# Tuning a Nanobody Against a DUF4442 Protein

The starting design was a nanobody modelled with all three of its CDR loops against a DUF4442 domain-containing protein from Actinomycetota.

Target: MPNVDFDAIAKGMAMAVPFVGYLGIEIEEISAGEATVVLPRRNELTNHVGSQHAGALFTVAETASGAAFVAAFAVRMGDVTPLARSAEIEFLKIASGAITASAKLGVDAAEALAILDAEGKVEFPCEVELSDKSGTVVATATVGWHVRLKDPSPV

Starting nanobody: QVQLQESGGGLVQAGGSLRLSCAASGIIIEDFRVAWYRQTPGKQRERIAIIRLSGKIKYVDSVKGRFTISRDDAKNTMYLQMNSLIPEDTAVYYCNLGRNYLGGYEEFWGRGTQVTVSS

A model of the two together, with the target as the first chain:
């Protein structure tokens, strides 16, 4: 099986997306179908009451979902056309301080790849929990992924 | 002006303990990941412990179970508790602050404190 370098993927994503770098978002852990990404606390990211701006919260959730997806499909990225077709976020509590986004694909990565090979396409959600340093869930997000083979092979 | 000042180093017998402190001025450490590094003569500086932005803590295998990194953001200070010291722990120890910002990295270092473990 190909050896997936998750550290290289995390570094590549941080370098490739200027807005993520501008916000100071850090990818802390990444593996096939899972990612932990942190939105720092800074005055520039706060809303009018001093908590994290809703747009910054959405950005860290989206980044975490993308990291989990890229890690799961790393060996097939050249063969697929991926699309995040939808995203929703629910704000549950005041988000103070650094916020950790924990993303999990709603499908096993190996199973998703098998469905892709068998059917030429696969779709699945990615669930993201956003929590503060105390572990309190302050928001949740769901990203809907739709992935197709560029040239589905009959083999 | 940002300054990181280590203290608590010195000479200790094998099996002993030391607690290193690193006080920051001119910057608020709460917004940074904090780490301790060490360097022995002739070797590259090695990160031995880190508290990530999430609060998760990581150690290199050679110190895991013996060393404990901590931070007190109210006092703007980070710490390294070193127990069960062995001569191989002899090194200059440096505290470090780091964060990503504007597509680059912001990083600050202490001047280092010597730890010498005698047998």
């Amino acid at each position: 099986m190909p050896n997936v370098d998750f550290d290289a993927i995390a570094k590549g994503m941080a370098m490739a997306v200027p807005f993520v770098g501008y916000l100071g978002i850090e990818i802390e852990e990444i593996s096939a179908g899972e990612a932990t990404v942190v939105l720092p606390r800074r005055n520039e990211l706060t809303n009018h009451v001093g908590s994290q701006h809703a747009g910054a919260l959405f950005t860290v959730a989206e980044t975490a979902s993308g990291a989990a997806f890229v890690a799961a499909f790393a060996v097939r990225m050249g063969d697929v056309t991926p699309l995040a077709r939808s995203a929703e976020i629910e704000f549950l509590k005041i988000a103070s301080g650094a916020i950790t986004a924990s993303a999990k694909l709603g499908v096993d990565a190996a199973e998703a790849l098998a469905i892709l090979d068998a059917e030429g396409k696969v779709e699945f959600p990615c669930e993201v929990e956003l929590s503060d340093k105390s572990g309190t869930v302050v928001a949740t997000a769901t990203v809907g992924w739709h992935v197709r083979l560029k040239d589905p092979s009959p083999v | 002006q940002v300054q990181l000042q280590e203290s608590g180093g010195g000479l200790v017998q094998a099996g002993g303990s030391l607690r290193l402190s690193c006080a920051a001025s001119g910057i608020i450490i709460e917004d940074f990941r904090v780490a301790w590094y060490r360097q022995t003569p002739g070797k590259q500086r090695e990160r031995i412990a880190i508290i990530r932005l999430s609060g998760k803590i990581k150690y290199v295998d050679s110190v895991k179970g013996r060393f404990t990194i901590s931070r007190d953001d109210a006092k703007n200070t980070m710490y390294l508790q070193m127990n069960s010291l062995i001569p191989e722990d002899t090194a200059v120890y440096y505290c470090n602050l780091g964060r990503n910002y504007l597509g680059g990295y912001e990083e600050f270092w202490g001047r280092g404190t010597q730890v010498t473990v005698s047998s």

CDR1 formed salt bridges, from D31 to target R41 and from R33 to target E26. CDR2 lay along an acidic strand, hydrogen bonding to target E28. In CDR3, N100 sat against target G24 and E26, while L102 and G103 met the helix carrying target G21 and Y22. Numbering runs sequentially along each chain rather than following an antibody scheme.

Every structure and outcome here was computed, and none was measured in a lab. Each round mutated the working design, the best nanobody up to that point, and was compared with it.

## CDR3 and the CDR2 edge

Round 1 tried Y105L, which came out ahead in the prediction and was kept. Neither the tyrosine nor the leucine touched the target consistently, so the contacts do not explain the gain.

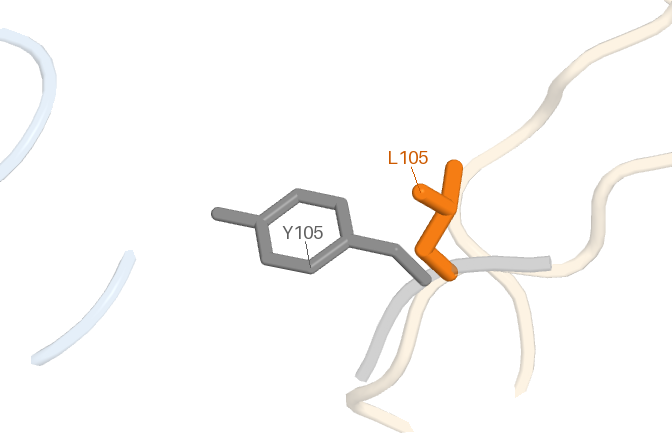
Y105L, with no target residue near enough to draw; close-ups show old side chains in gray, new ones in orange and target residues in blue. Dashes in these pictures mark polar contacts in a single prediction; the text follows the consensus of the predictions, so the two can differ.

In round 2, R52H scored below the working design and was dropped. The arginine had rested against target E28, hydrogen bonded to its backbone and paired with target E29. With histidine, which is shorter and mostly uncharged, the complex could not be placed reliably.

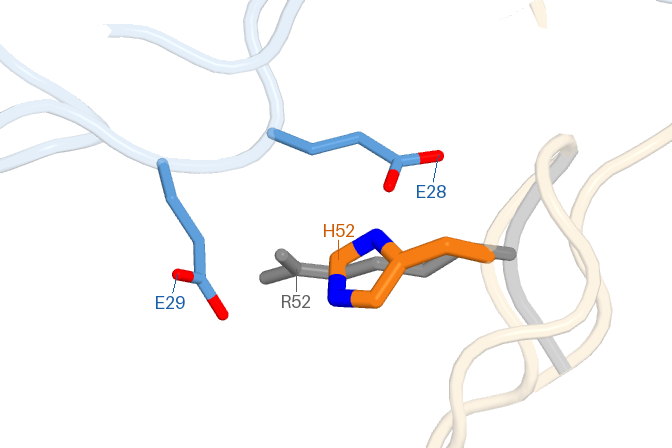
R52H beside target E28 and E29.

Round 3 brought R52L/N96R, and the pair ranked better. L52 gave up the arginine's polar bonds but settled against target F6 and E28. R96 formed a salt bridge with target D7, where asparagine had made no lasting contact. The nanobody's R33 also reached F6 and D7, and framework R47 bonded to target N3. The gain probably came from engaging this N-terminal patch, though neither mutation can be credited alone. Both were carried forward.

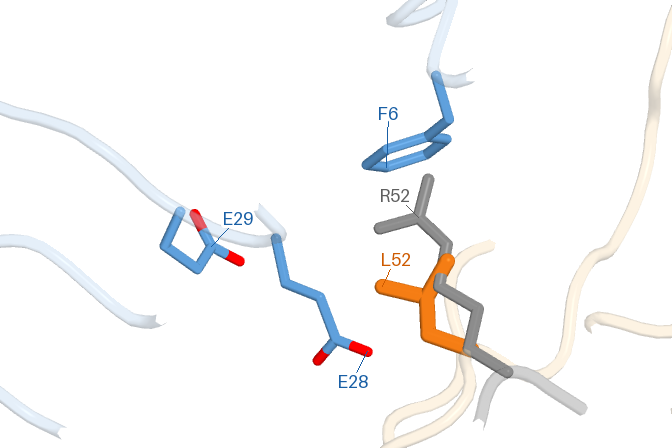
R52L with target F6, E28 and E29.

## Around the target's N-terminal helix

R33H/S54Y, in round 4, fell far behind in the prediction. R33 had bridged target D7 and E26 while lying against F6, and S54 had hydrogen bonded to target E28. The variant had no trustworthy pose. Lost charge, added bulk or both could have been responsible.

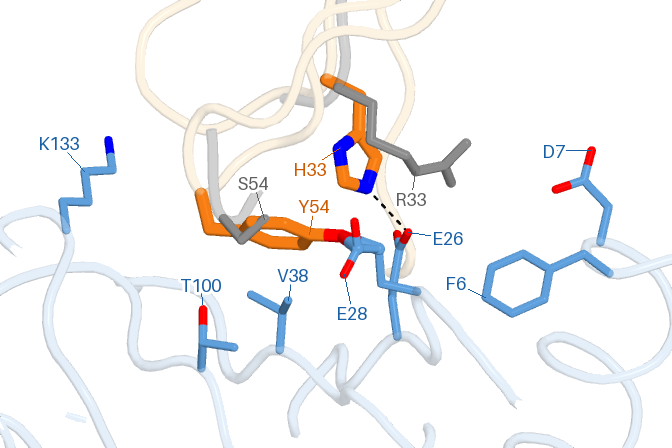
R33H/S54Y among target residues including F6, D7, E26 and E28.

Round 5 tested R33K, which the calculation disfavored. Lysine kept the salt bridges to target D7 and E26 but lost touch with F6, and the nanobody's R47 let go of target N3 and V4. Charge alone seemed insufficient: arginine's broad, flat tip may also suit the neighboring aromatic ring.

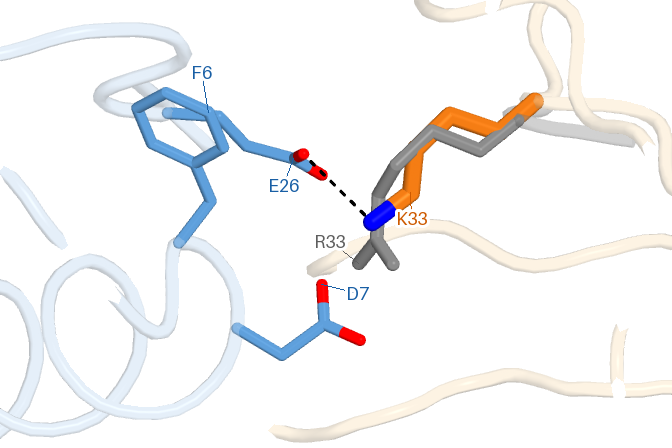
R33K between target F6, D7 and E26.

I50G ranked worse in round 6. The isoleucine had leaned on target F6, and glycine had no side chain to do so. The nanobody's R33 lost F6 too, and R47 lost its bonds to target N3, suggesting that I50 helped support the whole patch.

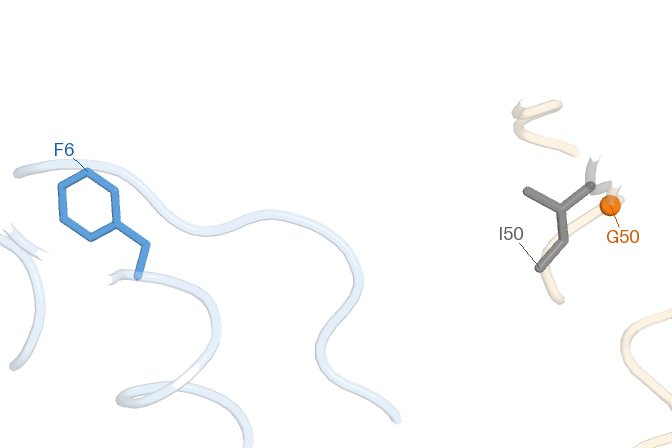
I50G next to target F6.

Round 7 combined R33Q/L105N and scored far below the working design. L105 had by then come to rest against target D7, one of R33's partners. No dependable pose emerged. Glutamine cannot form salt bridges, which is a plausible cause, but the two mutations were not separated.

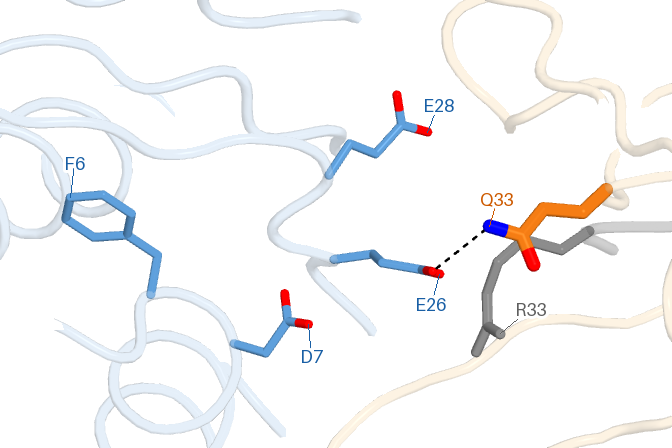
R33Q near target F6, D7, E26 and E28.

In round 8, L52Y/S54K was predicted to be strongly deleterious. L52 had fitted against target F6 and E28, with S54 bonded to E28 alongside it. Lysine might seem a natural partner for that glutamate, but both new side chains were larger, and the variant's placement was uncertain. Crowding is one possible reason.

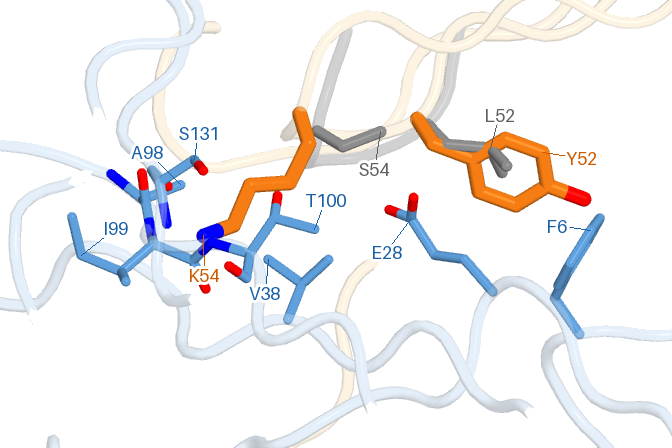
L52Y/S54K laid onto the earlier design's pose, near target F6, E28 and V38.

## From target G21 to the R41 loop

Round 9 made N100V, which was favored by the calculation and joined the working design. Asparagine had hydrogen bonded to the backbone of target G21. Valine traded that bond for close contact with target A10 and G21, while keeping contact with G24 and E26 and the backbone bond to E26. A compact nonpolar group probably suits a surface lined with alanine and glycine. Elsewhere, the nanobody's E30 paired with target R41, and Y101 bonded to target E44.

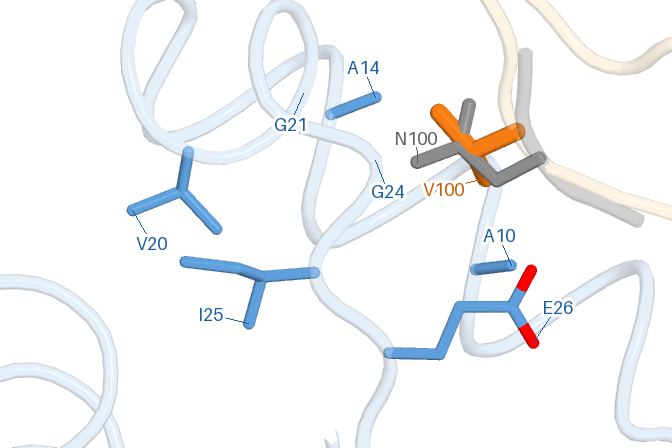
N100V among target A10, G21, G24 and E26.

D31E/L53R came out behind in round 10. E31 retained the salt bridge to target R41. R53 replaced leucine's nonpolar contact with target E26 by a salt bridge, and touched V38 and P40. However, the nanobody's E30 lost R41, and R33 no longer lay against E26. The new arginine may have competed with R33 for that glutamate, although D31E could share the blame.

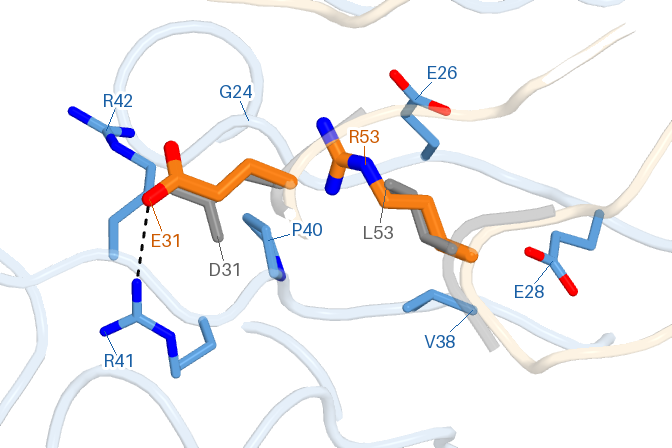
D31E/L53R with target E26, V38, P40 and R41.

Round 11 introduced E30W, and it scored above the working design. Tryptophan gave up the salt bridge to target R41 but stayed against its side chain, where an aromatic ring can interact well with a positive charge. The nanobody's D31 gained a salt bridge to target R42, while Y101 lost R42 and E44. The ring and the new pairing apparently outweighed the losses, and W30 stayed.

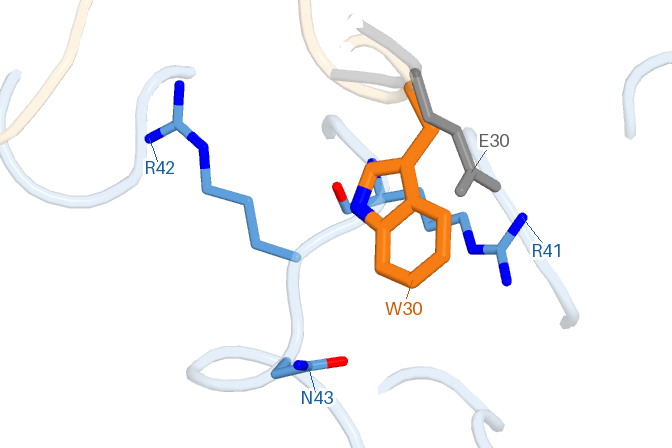
E30W beside target R41, R42 and N43.

## Along the acidic strand

In round 12, L53I was predicted to be neutral, so leucine remained. Isoleucine preserved the contacts with target E26 and V38 and the backbone bond to E28, and also reached P40. The site seemed to accept either branched shape.

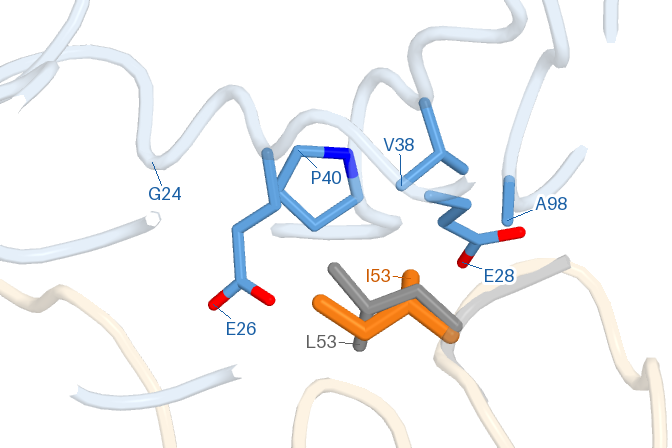
L53I against target E26, E28, V38 and P40.

R33I ranked far worse in round 13. Isoleucine could offer target F6 a nonpolar surface but had no charge for D7 or E26, and the model found no convincing arrangement. Together with the milder setback for lysine, this suggested that position 33 needed a long, positive side chain.

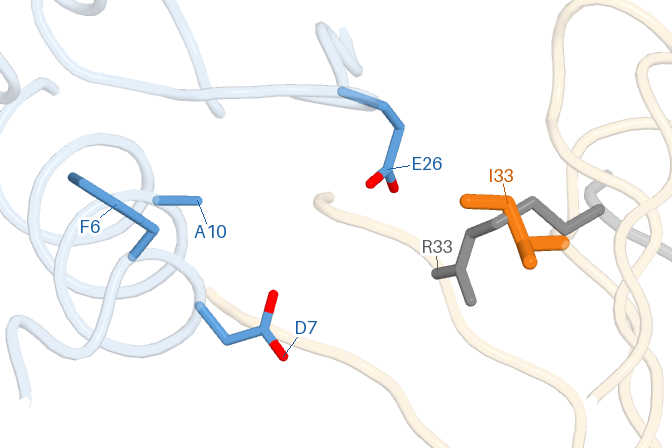
R33I near target F6, D7, A10 and E26.

Round 14 tried L52Y by itself, and the calculation strongly disfavored it. Tyrosine still touched target E28 but lost F6. The nanobody's R33 also lost F6, and R47 lost its bonds to target N3 and V4. The ring probably fitted poorly where leucine had sat, which could account for round 8 without any contribution from S54K.

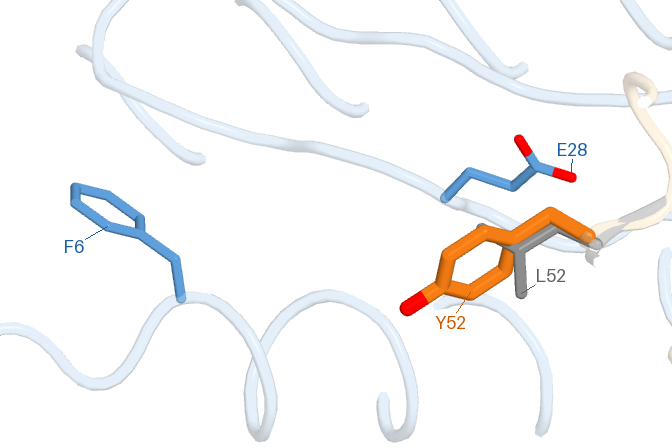
L52Y beside target F6 and E28.

## CDR3 and its neighbors near target R42

With V100D, round 15 came out far behind. Aspartate kept the backbone bond to target E26 but lost A10 and G21, and put a negative charge close to that glutamate. The nanobody's R33 lost target F6 and D7, and D31 lost its salt bridge to target R42. Repulsion likely added to the cost of removing valine's nonpolar contacts.

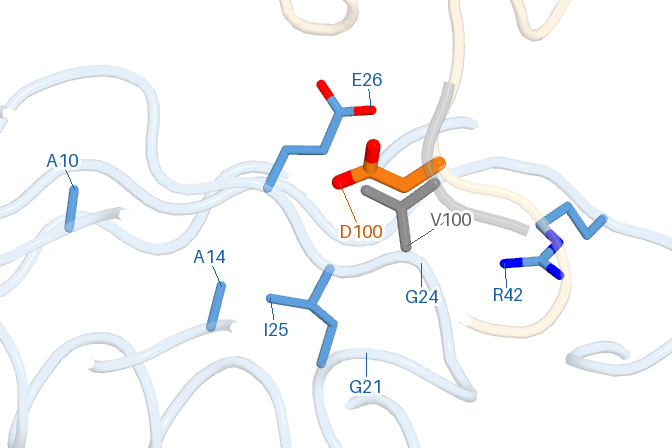
V100D among target A10, G21, G24, E26 and R42.

Round 16 paired R99K/V100I, which also ranked far worse. R99 had sat near the like-charged target R42, and lysine only grazed R42 and E26. I100 held on to target E26 but lost A10, G21 and G24, while the nanobody's R47 and K58 lost target N3 and F6, respectively. Isoleucine may have been too large, though its effect was not isolated.

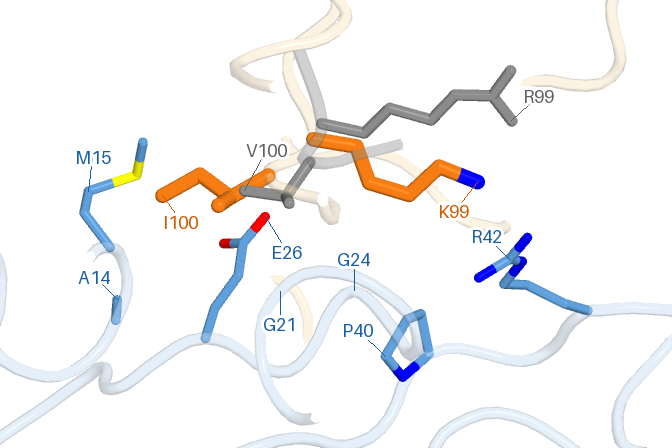
R99K/V100I near target G21, G24, E26 and R42.

D31E/R99Q, in round 17, was predicted to be deleterious. Q99 replaced the like-charge encounter with a hydrogen bond to target R42. But E31 lost aspartate's salt bridge to R42 and came close to the negative target E44, and the nanobody's V100 lost contact with target G21 and E26. Relieving one repulsion while creating another may explain the result.

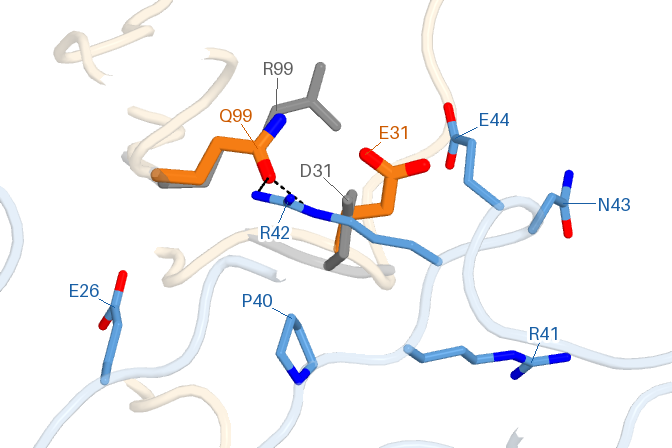
D31E/R99Q with target R41, R42 and E44.

Round 18 tested L53I/L102G, which scored about level with the working design and was not adopted. I53 again added contact with target P40. G102 lost leucine's contact with target Y22, and G103 lost its backbone bond to target G21, while Y101 regained target R42 and E44. Since L53I alone had been neutral, the Y22 contact appeared dispensable or replaceable.

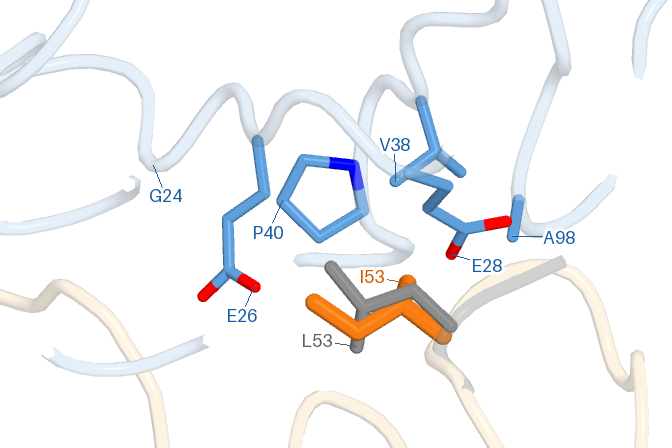
L53I near target E26, E28, V38 and P40.

## The whole interface

The best design was the one from round 11, carrying E30W/R52L/N96R/N100V/Y105L. It ranked far better than the starting nanobody, and its interface was predicted with confidence.

Final nanobody: QVQLQESGGGLVQAGGSLRLSCAASGIIIWDFRVAWYRQTPGKQRERIAIILLSGKIKYVDSVKGRFTISRDDAKNTMYLQMNSLIPEDTAVYYCRLGRVYLGGLEEFWGRGTQVTVSS

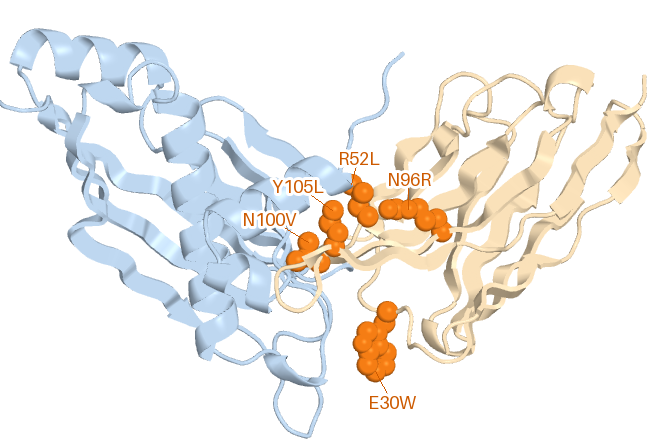
The final complex, with the target in pale blue, the nanobody in pale orange and the side chains that differ from the start as orange spheres.

The predictions favored a binder that covered target F6 while supplying positive charge to target D7 and E26. Arginine at binder position 33 did both, and even lysine fell short. I50 and L52 provided aliphatic side chains for the F6 patch, with R96 pairing with D7 and framework R47 holding the target's N-terminus.

Along the strand, the calculations accepted leucine or isoleucine at binder position 53, with S54 hydrogen bonding to target E28. They preferred a small, nonpolar valine at binder position 100, against target A10, G21 and G24. At the basic loop, they favored an aromatic W30 on target R41, alongside a short, acidic D31 paired with target R42.

The clearest things to avoid, by these predictions, were replacing R33, removing the side chain at position 50, putting a ring at position 52 and placing an acid at position 100 beside target E26. Longer side chains at 31, 54 and 100 were suspect too, but were only tried with other mutations.